Side-chain swaps in a minibinder against a CheW-like protein

The surface that the binder covered was a patchwork of short strands and loops, with exposed hydrophobic side chains lying beside polar groups. It belonged to a CheW-like domain-containing protein from Pseudomonadota, and the sequence used may be a single domain of that protein.

Target sequence: MRVGGELWLLGLNEVGEVIPPPAITPVPLTRHWFRGLTNIRGNLYTVVDFSAFLGGEPTPNTADTRLLLVGERYGVNTALLVHRMLGIRHIEQFQQQHSGGERPWEVAHYVDQEGRLWRELEMSALVYHNDFLQSAA

Starting minibinder, 79 residues: SSRRIRARYFARLLDNISEQYRKYMREHANSGDGDEEEGEEVKRRYETVARMIKQYIRKVEEEEEEEEEEEEERRRHHQ

A model of the two together, with the target as the first chain:
């Protein structure tokens, strides 16, 4: 998936439902990356702008923008707003690098055949992180 | 049991937002600037969100109670 100017890999077992973003109810007095709440088929979800959470630009509302429903298997109903979903990739298409990044949820780096850097997301490290859970400003 | 975890998640979110709202109201009560229109907007938005969260927590708790009742009925029927 594309998150601002970054490319991220997510295990298929961690991909929930992917939908176009529905209407989001803003929550006052919260961090700028906390977009608010949305109701999806009777279930309430928190919506996090993942690019903004990472310190990048706010995710625009384009035809490619997607809401990734994650965290449900982790006991939370949270969703990530992302710039674009890029489809399935196979591990044979990548060359794994030595280590991940500085972020706790950025657990590995890969380079694709075009030389582009992909970051592997560990969902449990993200959704249980104090910074992610602290939405109040 | 996953329903209880979700209920706790949203209860914690509600507690956090409510604390920030009470802090905001205390600070603006002491202001004296007369920007009452901003305070009313924040109040309206807070009340909307708080209602959404409380309704969802209640729904999840009711679903948990219904599941427990169905299990109890199945045990009685299993004679």
């Amino acid at each position: 998936m594309r998150v601002g100017g970054e490319l991220w890999l997510l295990g298929l077992n961690e991909v929930g439902e992917v939908i176009p973003p529905p209407a989001i109810t803003p929550v006052p007095l919260t961090r700028h990356w906390f977009r608010g709440l949305t109701n999806i088929r009777g279930n309430l979800y928190t919506v996090v702008d993942f690019s903004a959470f990472l310190g990048g630009e706010p995710t625009p509302n384009t035809a490619d923008t997607r809401l990734l429903l994650v965290g449900e298997r982790y006991g939370v109903n949270t969703a990530l707003l992302v710039h674009r979903m890029l489809g399935i990739r196979h591990i044979e298409q990548f060359q794994q690098q030595h280590s991940g990044g500085e972020r706790p949820w950025e657990v590995a780096h890969y380079v694709d055949q075009e030389g582009r850097l992909w970051r592997e997301l560990e969902m449990s490290a993200l959704v249980y992180h104090n910074d992610f859970l602290q939405s109040a400003a | 049991s996953s329903r209880r975890i979700r209920a706790r998640y949203f209860a914690r979110l509600l507690d956090n937002i409510s604390e920030q709202y009470r802090k905001y109201m205390r600070e603006h009560a002491n202001s004296g600037d007369g920007d009452e229109e901003e305070g009313e907007e924040v109040k309206r938005r807070y009340e909307t969100v708080a209602r959404m969260i409380k309704q969802y927590i209640r729904k999840v708790e009711e679903e948990e109670e219904e599941e427990e009742e169905e299990e109890e009925e199945r045990r009685r029927h299993h004679q």

Two binder helices lay across this surface. The first ran from the target's Gly75 to Asn77 loop, past Thr46 and Phe34, to Leu29. The second came back along Pro28, Val27 and Thr25 toward Leu37 and the stretch from Gly42 to Leu44. All structures and binding effects described here were computed, not measured. Each mutant carried two swaps and was compared with the working design, the best one found up to that point.

The first mutant combined Arg6Lys and Phe10Met in helix 1, where Arg6 had rested on the target's Asn77 and Phe10 on Leu44 and Asn77. Predicted affinity went down. Lys6 formed a salt bridge with the target's Glu72, but Met10 exchanged Asn77 for Tyr45, and the binder's Tyr56 lost its hydrogen bond to Asn43. A flexible methionine may have filled the space less well than a flat ring, although the swaps were not tested separately.

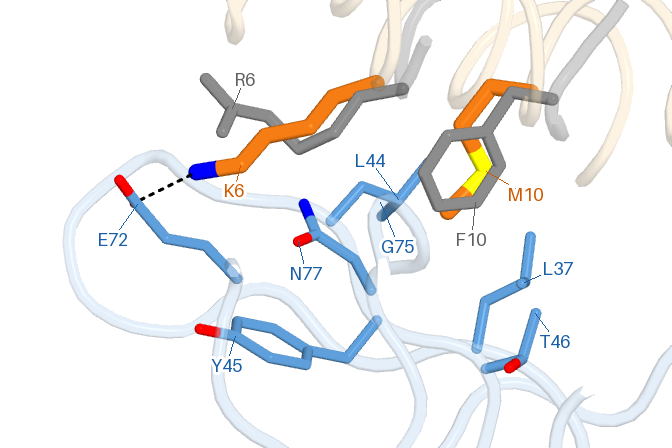
Phe10Met and Arg6Lys near target Leu44, Glu72 and Asn77, with old side chains in gray, new ones in orange and target residues in blue. These views use one predicted model apiece and draw its polar contacts as dashes; the description keeps to bonds found in a majority of the models.

Arg45Leu and Ile53Val changed helix 2 residues that touched the target's Pro28 and Leu37, respectively. The pair was predicted to reduce affinity. Leu45 kept Pro28, but Val53 only grazed Leu37 and Leu44, and the binder's Tyr9 and Tyr56 lost their hydrogen bonds. Valine is one carbon smaller than isoleucine, which plausibly loosened the packing.

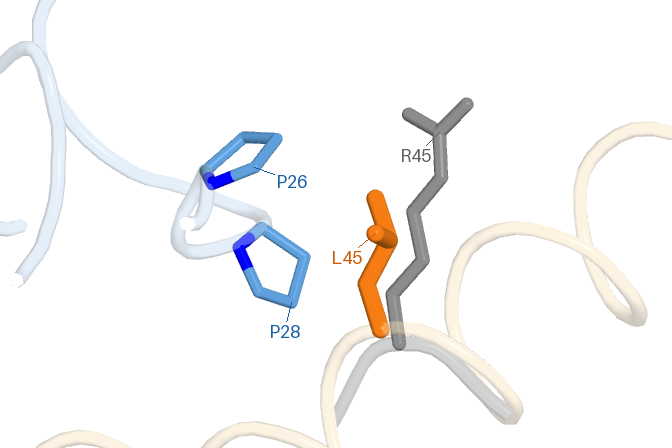
Arg45Leu beside target Pro26 and Pro28.

Tyr9Phe removed a hydroxyl from a ring that lay on the target's Thr46 and Val76 and hydrogen-bonded to Thr46. It came with Val49Thr, at a contact with target Val27. Against the working design, this mutant had similar predicted affinity and was not kept. Phe9 retained the packing, while Thr49 touched both Val27 and Leu37, suggesting that the tyrosine's hydrogen bond was dispensable while the ring remained.

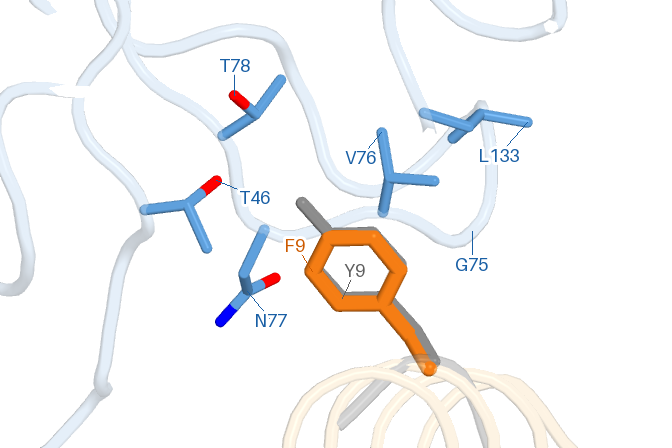
Tyr9Phe with target Thr46 and Val76.

Tyr9Leu took that ring away, alongside Lys59Arg, where the lysine had hydrogen-bonded to the backbone of target Gly42. Computed affinity fell. Arg59 preserved the bond, but Leu9 hardly reached Gly75 and Val76, and the binder's Tyr56 lost its hydrogen bonds. Leucine was probably too short to span the gap to the target.

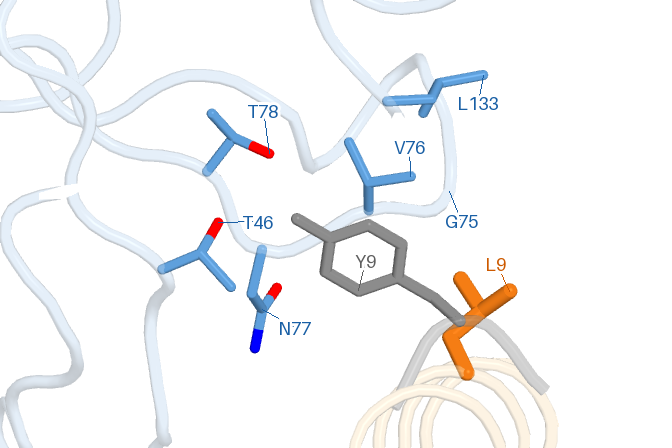
Tyr9Leu with target Thr46, Gly75 and Val76.

Phe10Leu and Tyr56Phe altered residues that shared the target's Leu44 and Asn77, with Tyr56 hydrogen-bonding to Asn43 and Asn77. The swaps weakened predicted binding. No reliable pose emerged, so the new contacts were unknown. Phenylalanine cannot make those hydrogen bonds and leucine offers less surface than a ring, so either change could have contributed.

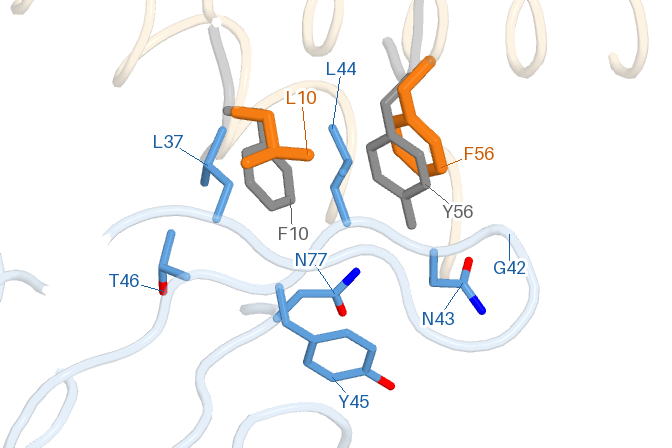
Tyr56Phe and Phe10Leu around target Asn43, Leu44 and Asn77.

Tyr9Asn put a short amide in place of the ring on target Thr46 and Val76, while Tyr21Leu replaced a residue that only brushed Leu29. Relative to the working design, expected affinity was far lower. The binder could not be placed with confidence. Since Tyr21 had made so little contact, asparagine's short reach at position 9 was the likelier cause.

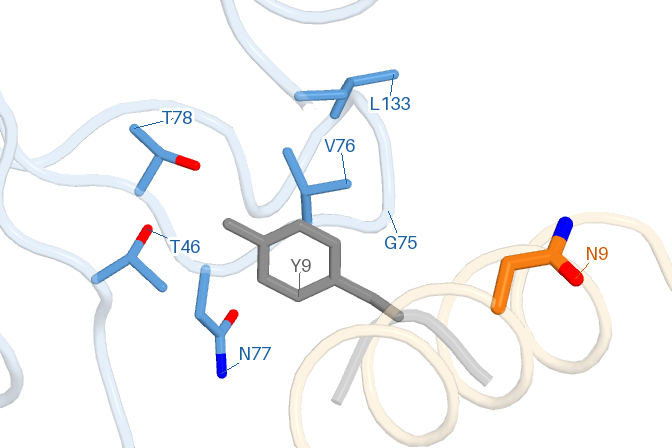
Tyr9Asn with target Thr46, Val76 and Asn77.

Arg6His and Val49Tyr changed the residues lying against target Asn77 and Val27. Predicted affinity dropped sharply, and the model gave no trustworthy arrangement of the complex. Histidine lacks arginine's length and dependable charge, and tyrosine may have been too bulky for a site that had held valine or threonine.

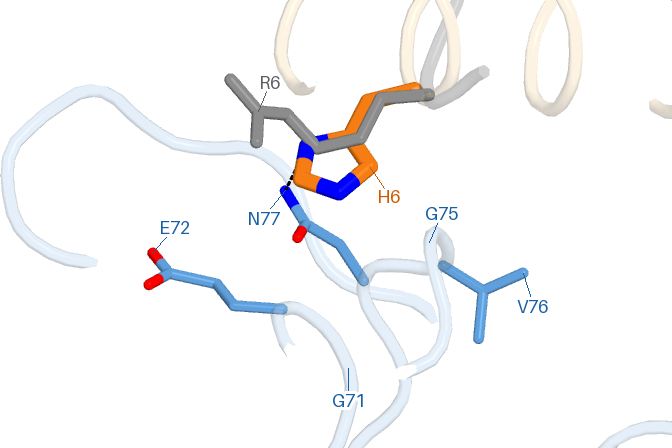
Arg6His near target Glu72, Gly75 and Asn77.

Leu13His replaced the contact with the target's Phe34, and Tyr56Met replaced the ring that was hydrogen-bonded to Asn43 and Asn77. Together they greatly reduced modelled affinity. With the pose uncertain, only general chemistry offered a reason: histidine brought polar atoms to a hydrophobic contact, and methionine supplied neither ring nor hydroxyl.

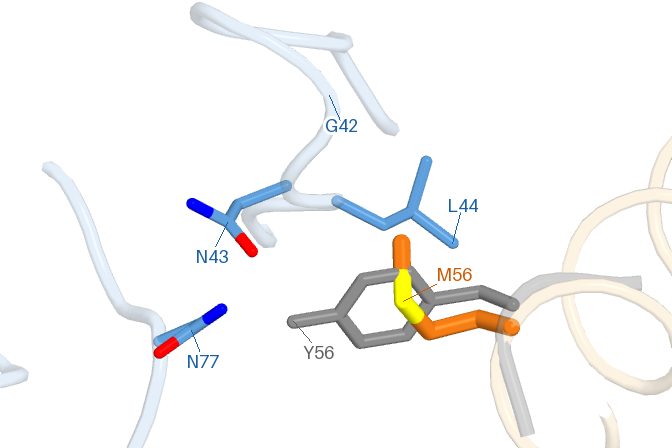
Tyr56Met with target Asn43, Leu44 and Asn77.

Phe10Trp and Met52Phe enlarged the side chains over target Leu44 and Asn77 in one case and Thr25 in the other. This mutant's predicted affinity lay far below that of the working design. No dependable pose was found. The larger, stiffer groups may have kept the helices from seating, showing how added hydrophobic bulk can be a liability.

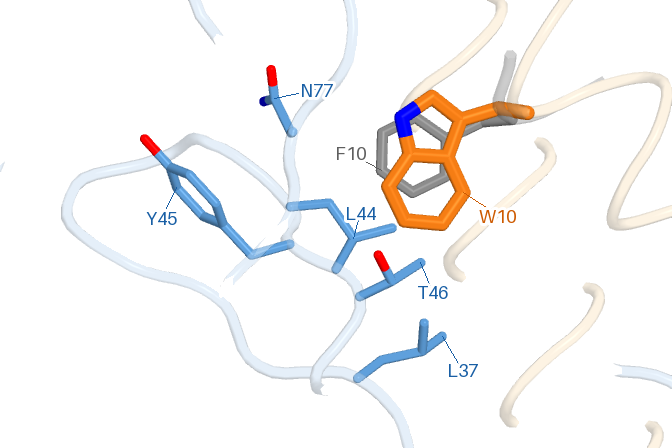
Phe10Trp among target Leu37, Leu44, Thr46 and Asn77.

Val42Thr added a hydroxyl at a contact with the target's Leu29, and Tyr56Trp changed the ring beside Asn43, Leu44 and Asn77. Predicted affinity declined, and the placement was again uncertain. Phenylalanine, methionine and tryptophan at position 56 had now all accompanied losses, which pointed to tyrosine's shape and hydroxyl, although each had come with a second swap.

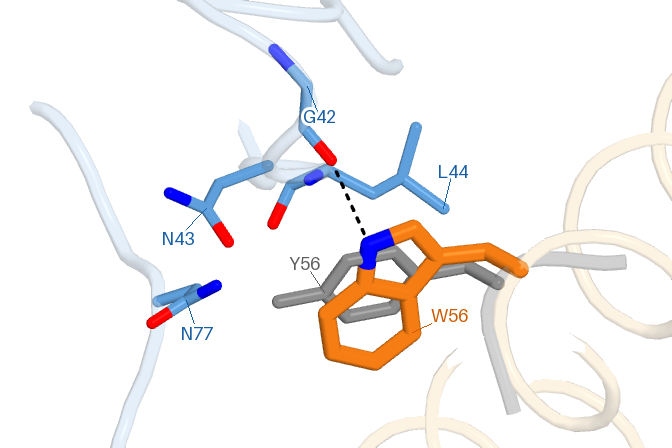
Tyr56Trp with target Gly42, Asn43, Leu44 and Asn77.

Gln20Leu and Tyr21Arg sat side by side in helix 1. Gln20 had touched the target's Leu29 and Ala136, and Tyr21 had just skimmed Leu29. The swaps were predicted to lower affinity. No clear pose was available to explain this, though leucine would have given up any hydrogen bonding to the target's nearby tail.

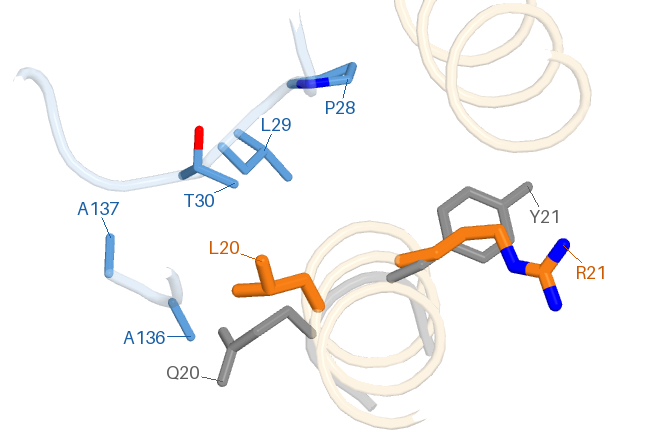
Gln20Leu and Tyr21Arg near target Leu29, Ala136 and Ala137.

Tyr9Leu returned at the Thr46 and Val76 site, now with Asn16Leu, at a residue in faint contact with target Ala136. Compared with the working design, computed affinity was lower. Leu9 held only Val76, and Leu16 found no stable partner. Seeing a loss with two different companion swaps strengthened the case that leucine suited position 9 poorly.

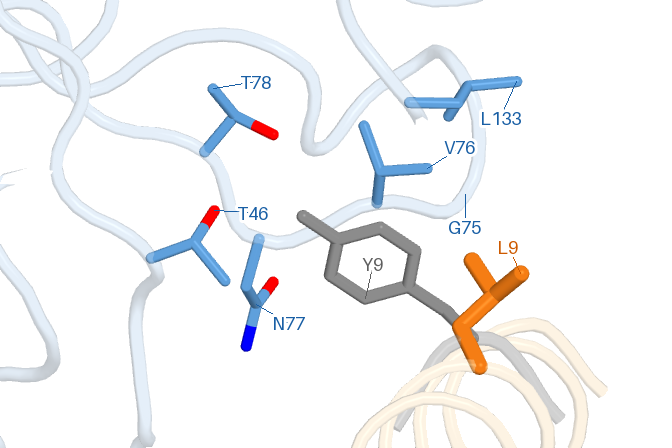
Tyr9Leu with target Thr46, Val76 and Thr78.

Arg3Leu changed a residue with no lasting target contact, and Asn16Gln lengthened the amide that had barely reached Ala136. Predicted affinity went up, and this mutant became the working design. Gln16 hydrogen-bonded to the backbone of the target's Leu133 and Ser135 and lay against Gln134. The binder's Arg12 also met Leu133, and Arg6 gained a backbone hydrogen bond with Gly75. Because Leu3 stayed out of contact, the likely reason was glutamine's extra methylene, which brought an amide within reach of exposed backbone.

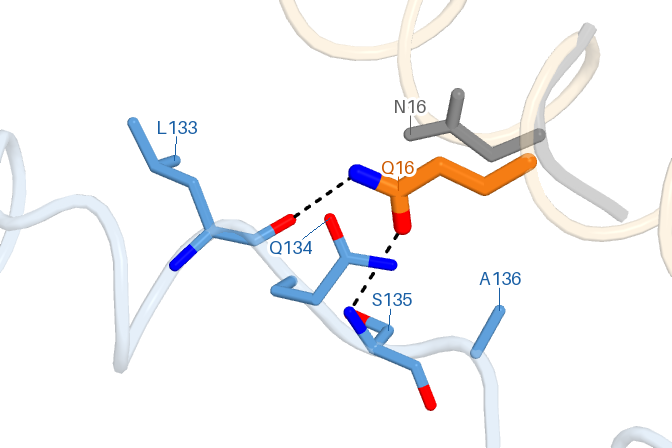
Asn16Gln beside target Leu133, Gln134, Ser135 and Ala136.

Phe10Asn removed the ring from target Leu44 and Asn77, and Gln20Leu again removed the amide near Leu29 and Ala136. The combination cut predicted affinity severely and left no credible pose. A small polar residue would cover Leu44 poorly, but Gln20Leu had appeared in an earlier loss too, so the cause could not be assigned to one swap.

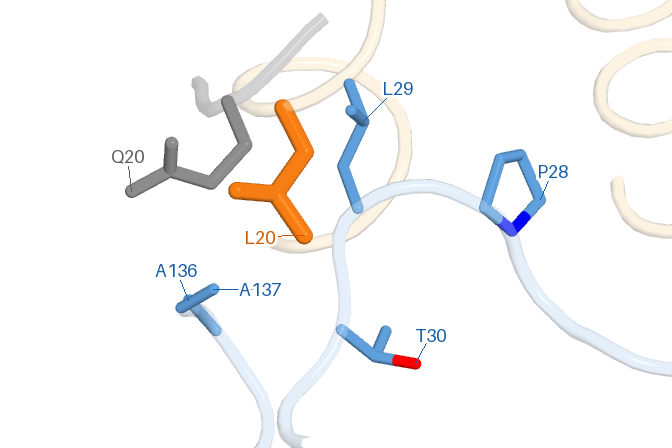
Gln20Leu near target Leu29, Ala136 and Ala137.

Ile5Met changed the residue resting on the target's Gly75, and Ala11Arg changed one without a steady contact. Expected affinity was higher than for the working design, and both swaps were carried forward. Met5 stayed on Gly75, Arg11 engaged nothing consistently, and the binder's Met52 picked up Leu37. These small differences did not clearly explain the gain.

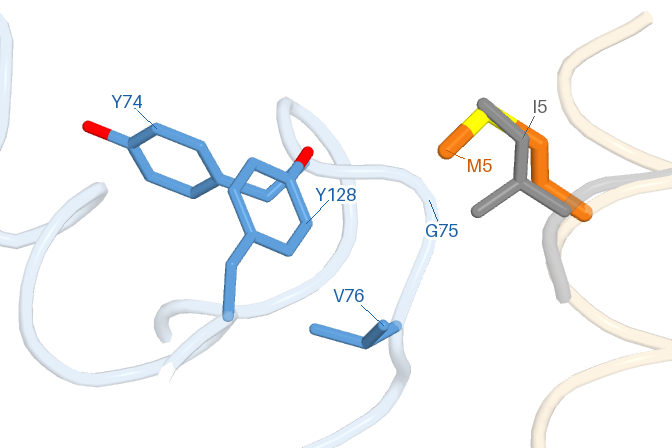
Ile5Met with target Tyr74, Gly75, Val76 and Tyr128.

Arg6Lys was next paired with Tyr9Gln. In the working design, Arg6 hydrogen-bonded to the target's Gly75 and Asn77, while Tyr9 bonded to Thr46 and lay on Thr46, Val76 and Leu133. Predicted affinity rose, making this the new working design. Lys6 formed a salt bridge with Glu72, kept a hydrogen bond to Asn77 and lay along the Gly75 to Asn77 loop. Gln9 rested on Val76 and Asn77 and hydrogen-bonded to Thr78 and the Asn77 backbone. The binder's Met5 reached Tyr128 and Phe10 reached Thr46, though Met52 left Leu37.

Glutamine apparently made up for the missing ring with polar bonds that leucine could not form and asparagine may have been too short to reach. Lys6 had made the same salt bridge in the weaker mutant containing Phe10Met, so that bridge alone did not ensure a predicted gain.

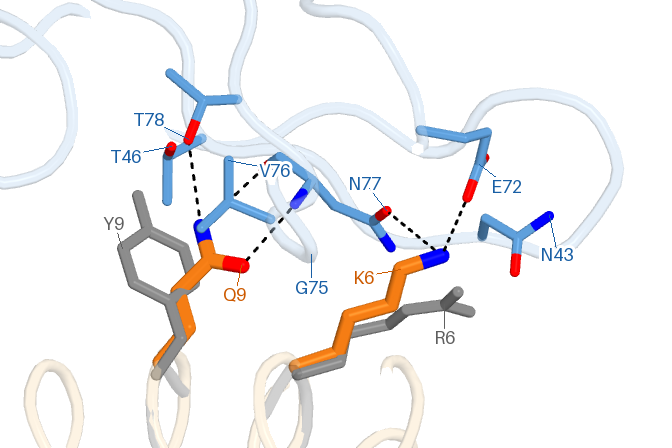
Tyr9Gln and Arg6Lys with target Glu72, Val76, Asn77 and Thr78.

Lys23Arg altered a residue with no persistent target contact, while Arg45Glu reversed the charge beside target Pro28. The swaps were about neutral for predicted affinity and were not adopted. Arg23 remained unengaged and Glu45 still lay on Pro28, suggesting that this contact relied on the side chain's carbon atoms more than on its charge.

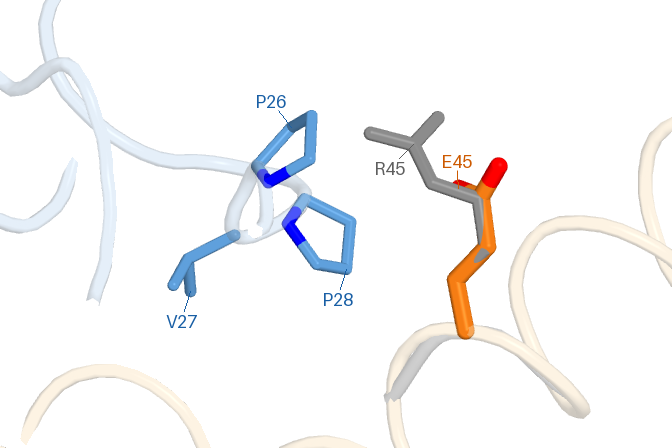
Arg45Glu beside target Pro26, Val27 and Pro28.

Leu13Phe enlarged the residue on the target's Phe34, and Asp33Ala changed a binder loop residue with no regular target contact. Modelled affinity was close to that of the working design, which stayed in place. Phe13 added Val27, Leu37 and Ser135, and Ala33 remained out of contact. However, the binder's Met5 left Tyr128 and Lys6 slipped from Gly75 and Val76, so gains in one place may have been offset in another.

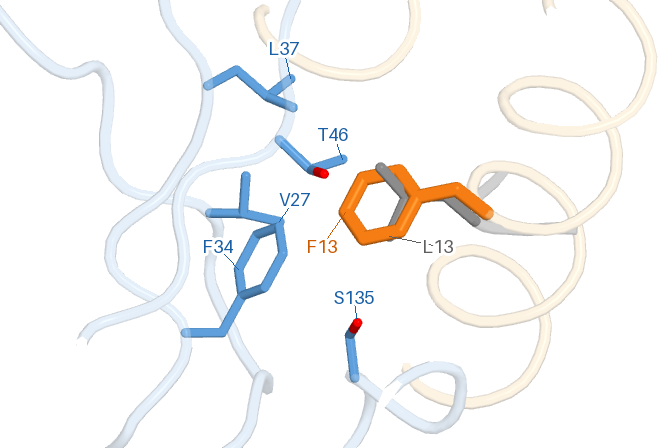
Leu13Phe among target Val27, Phe34, Leu37 and Ser135.

Leu13Phe, at the same Phe34 contact, was also combined with Val49Ala, which trimmed the side chain on target Val27. Predicted affinity stayed about the same, and the working design was retained. Phe13 spread over the same wider patch and Ala49 still touched Val27. Again Met5 lost Tyr128, while Lys6 lost Val76 and Gln9 lost its bond to Thr78. The larger ring seemed to redistribute contacts along helix 1 without strengthening the whole.

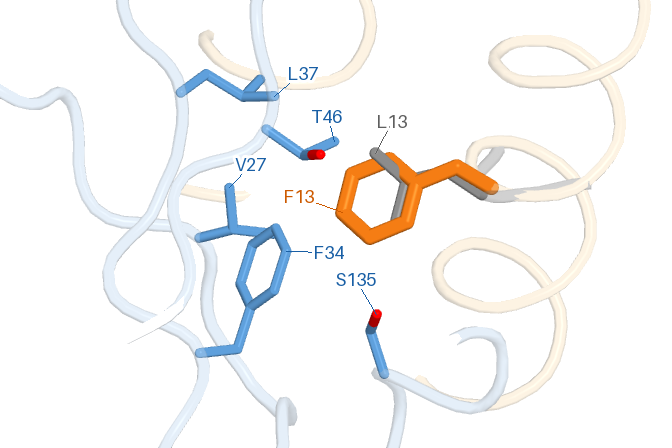
Leu13Phe with target Val27, Phe34, Leu37 and Thr46.

The best design overall carried Arg3Leu, Ile5Met, Arg6Lys, Tyr9Gln, Ala11Arg and Asn16Gln. Its interface was modelled with confidence, and its predicted binding was far better than that of the start.

Final sequence: SSLRMKARQFRRLLDQISEQYRKYMREHANSGDGDEEEGEEVKRRYETVARMIKQYIRKVEEEEEEEEEEEEERRRHHQ

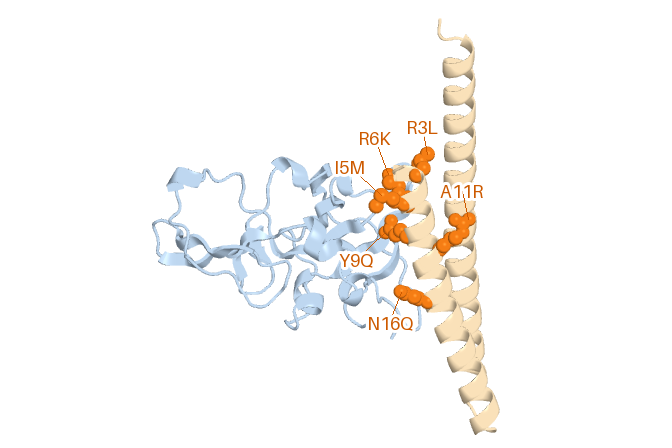
The final complex, with the target in pale blue, the binder in pale orange and the side chains that differ from the start as orange spheres.

For this target, the predictions favored a hydrophobic center bordered by long polar side chains. In the center, they favored the binder's Phe10 over target Leu44 to Thr46, leucine or phenylalanine at position 13 against Phe34, and Ile53 on Leu37. Binder Ile17, Tyr24 and Val42 covered the loop bearing Val27 and Leu29, where position 49 accepted small residues and position 45 either charge. Along the border, they favored Lys6 with Gln9 facing the target's Glu72, Asn77 and Thr78, Gln16 and Gln20 along the backbone of its tail, and Tyr56 bonded to Asn43 and Asn77.

The predictions disfavored mutants with leucine or asparagine at position 9, histidine at 6 or 13, leucine at 20, tyrosine at 49, or any tested replacement of Phe10 or Tyr56. Since every swap came with a partner, these preferences are inferences from pairs. Overall, matching a side chain's reach and chemistry to the target was favored over simply making it larger or more hydrophobic.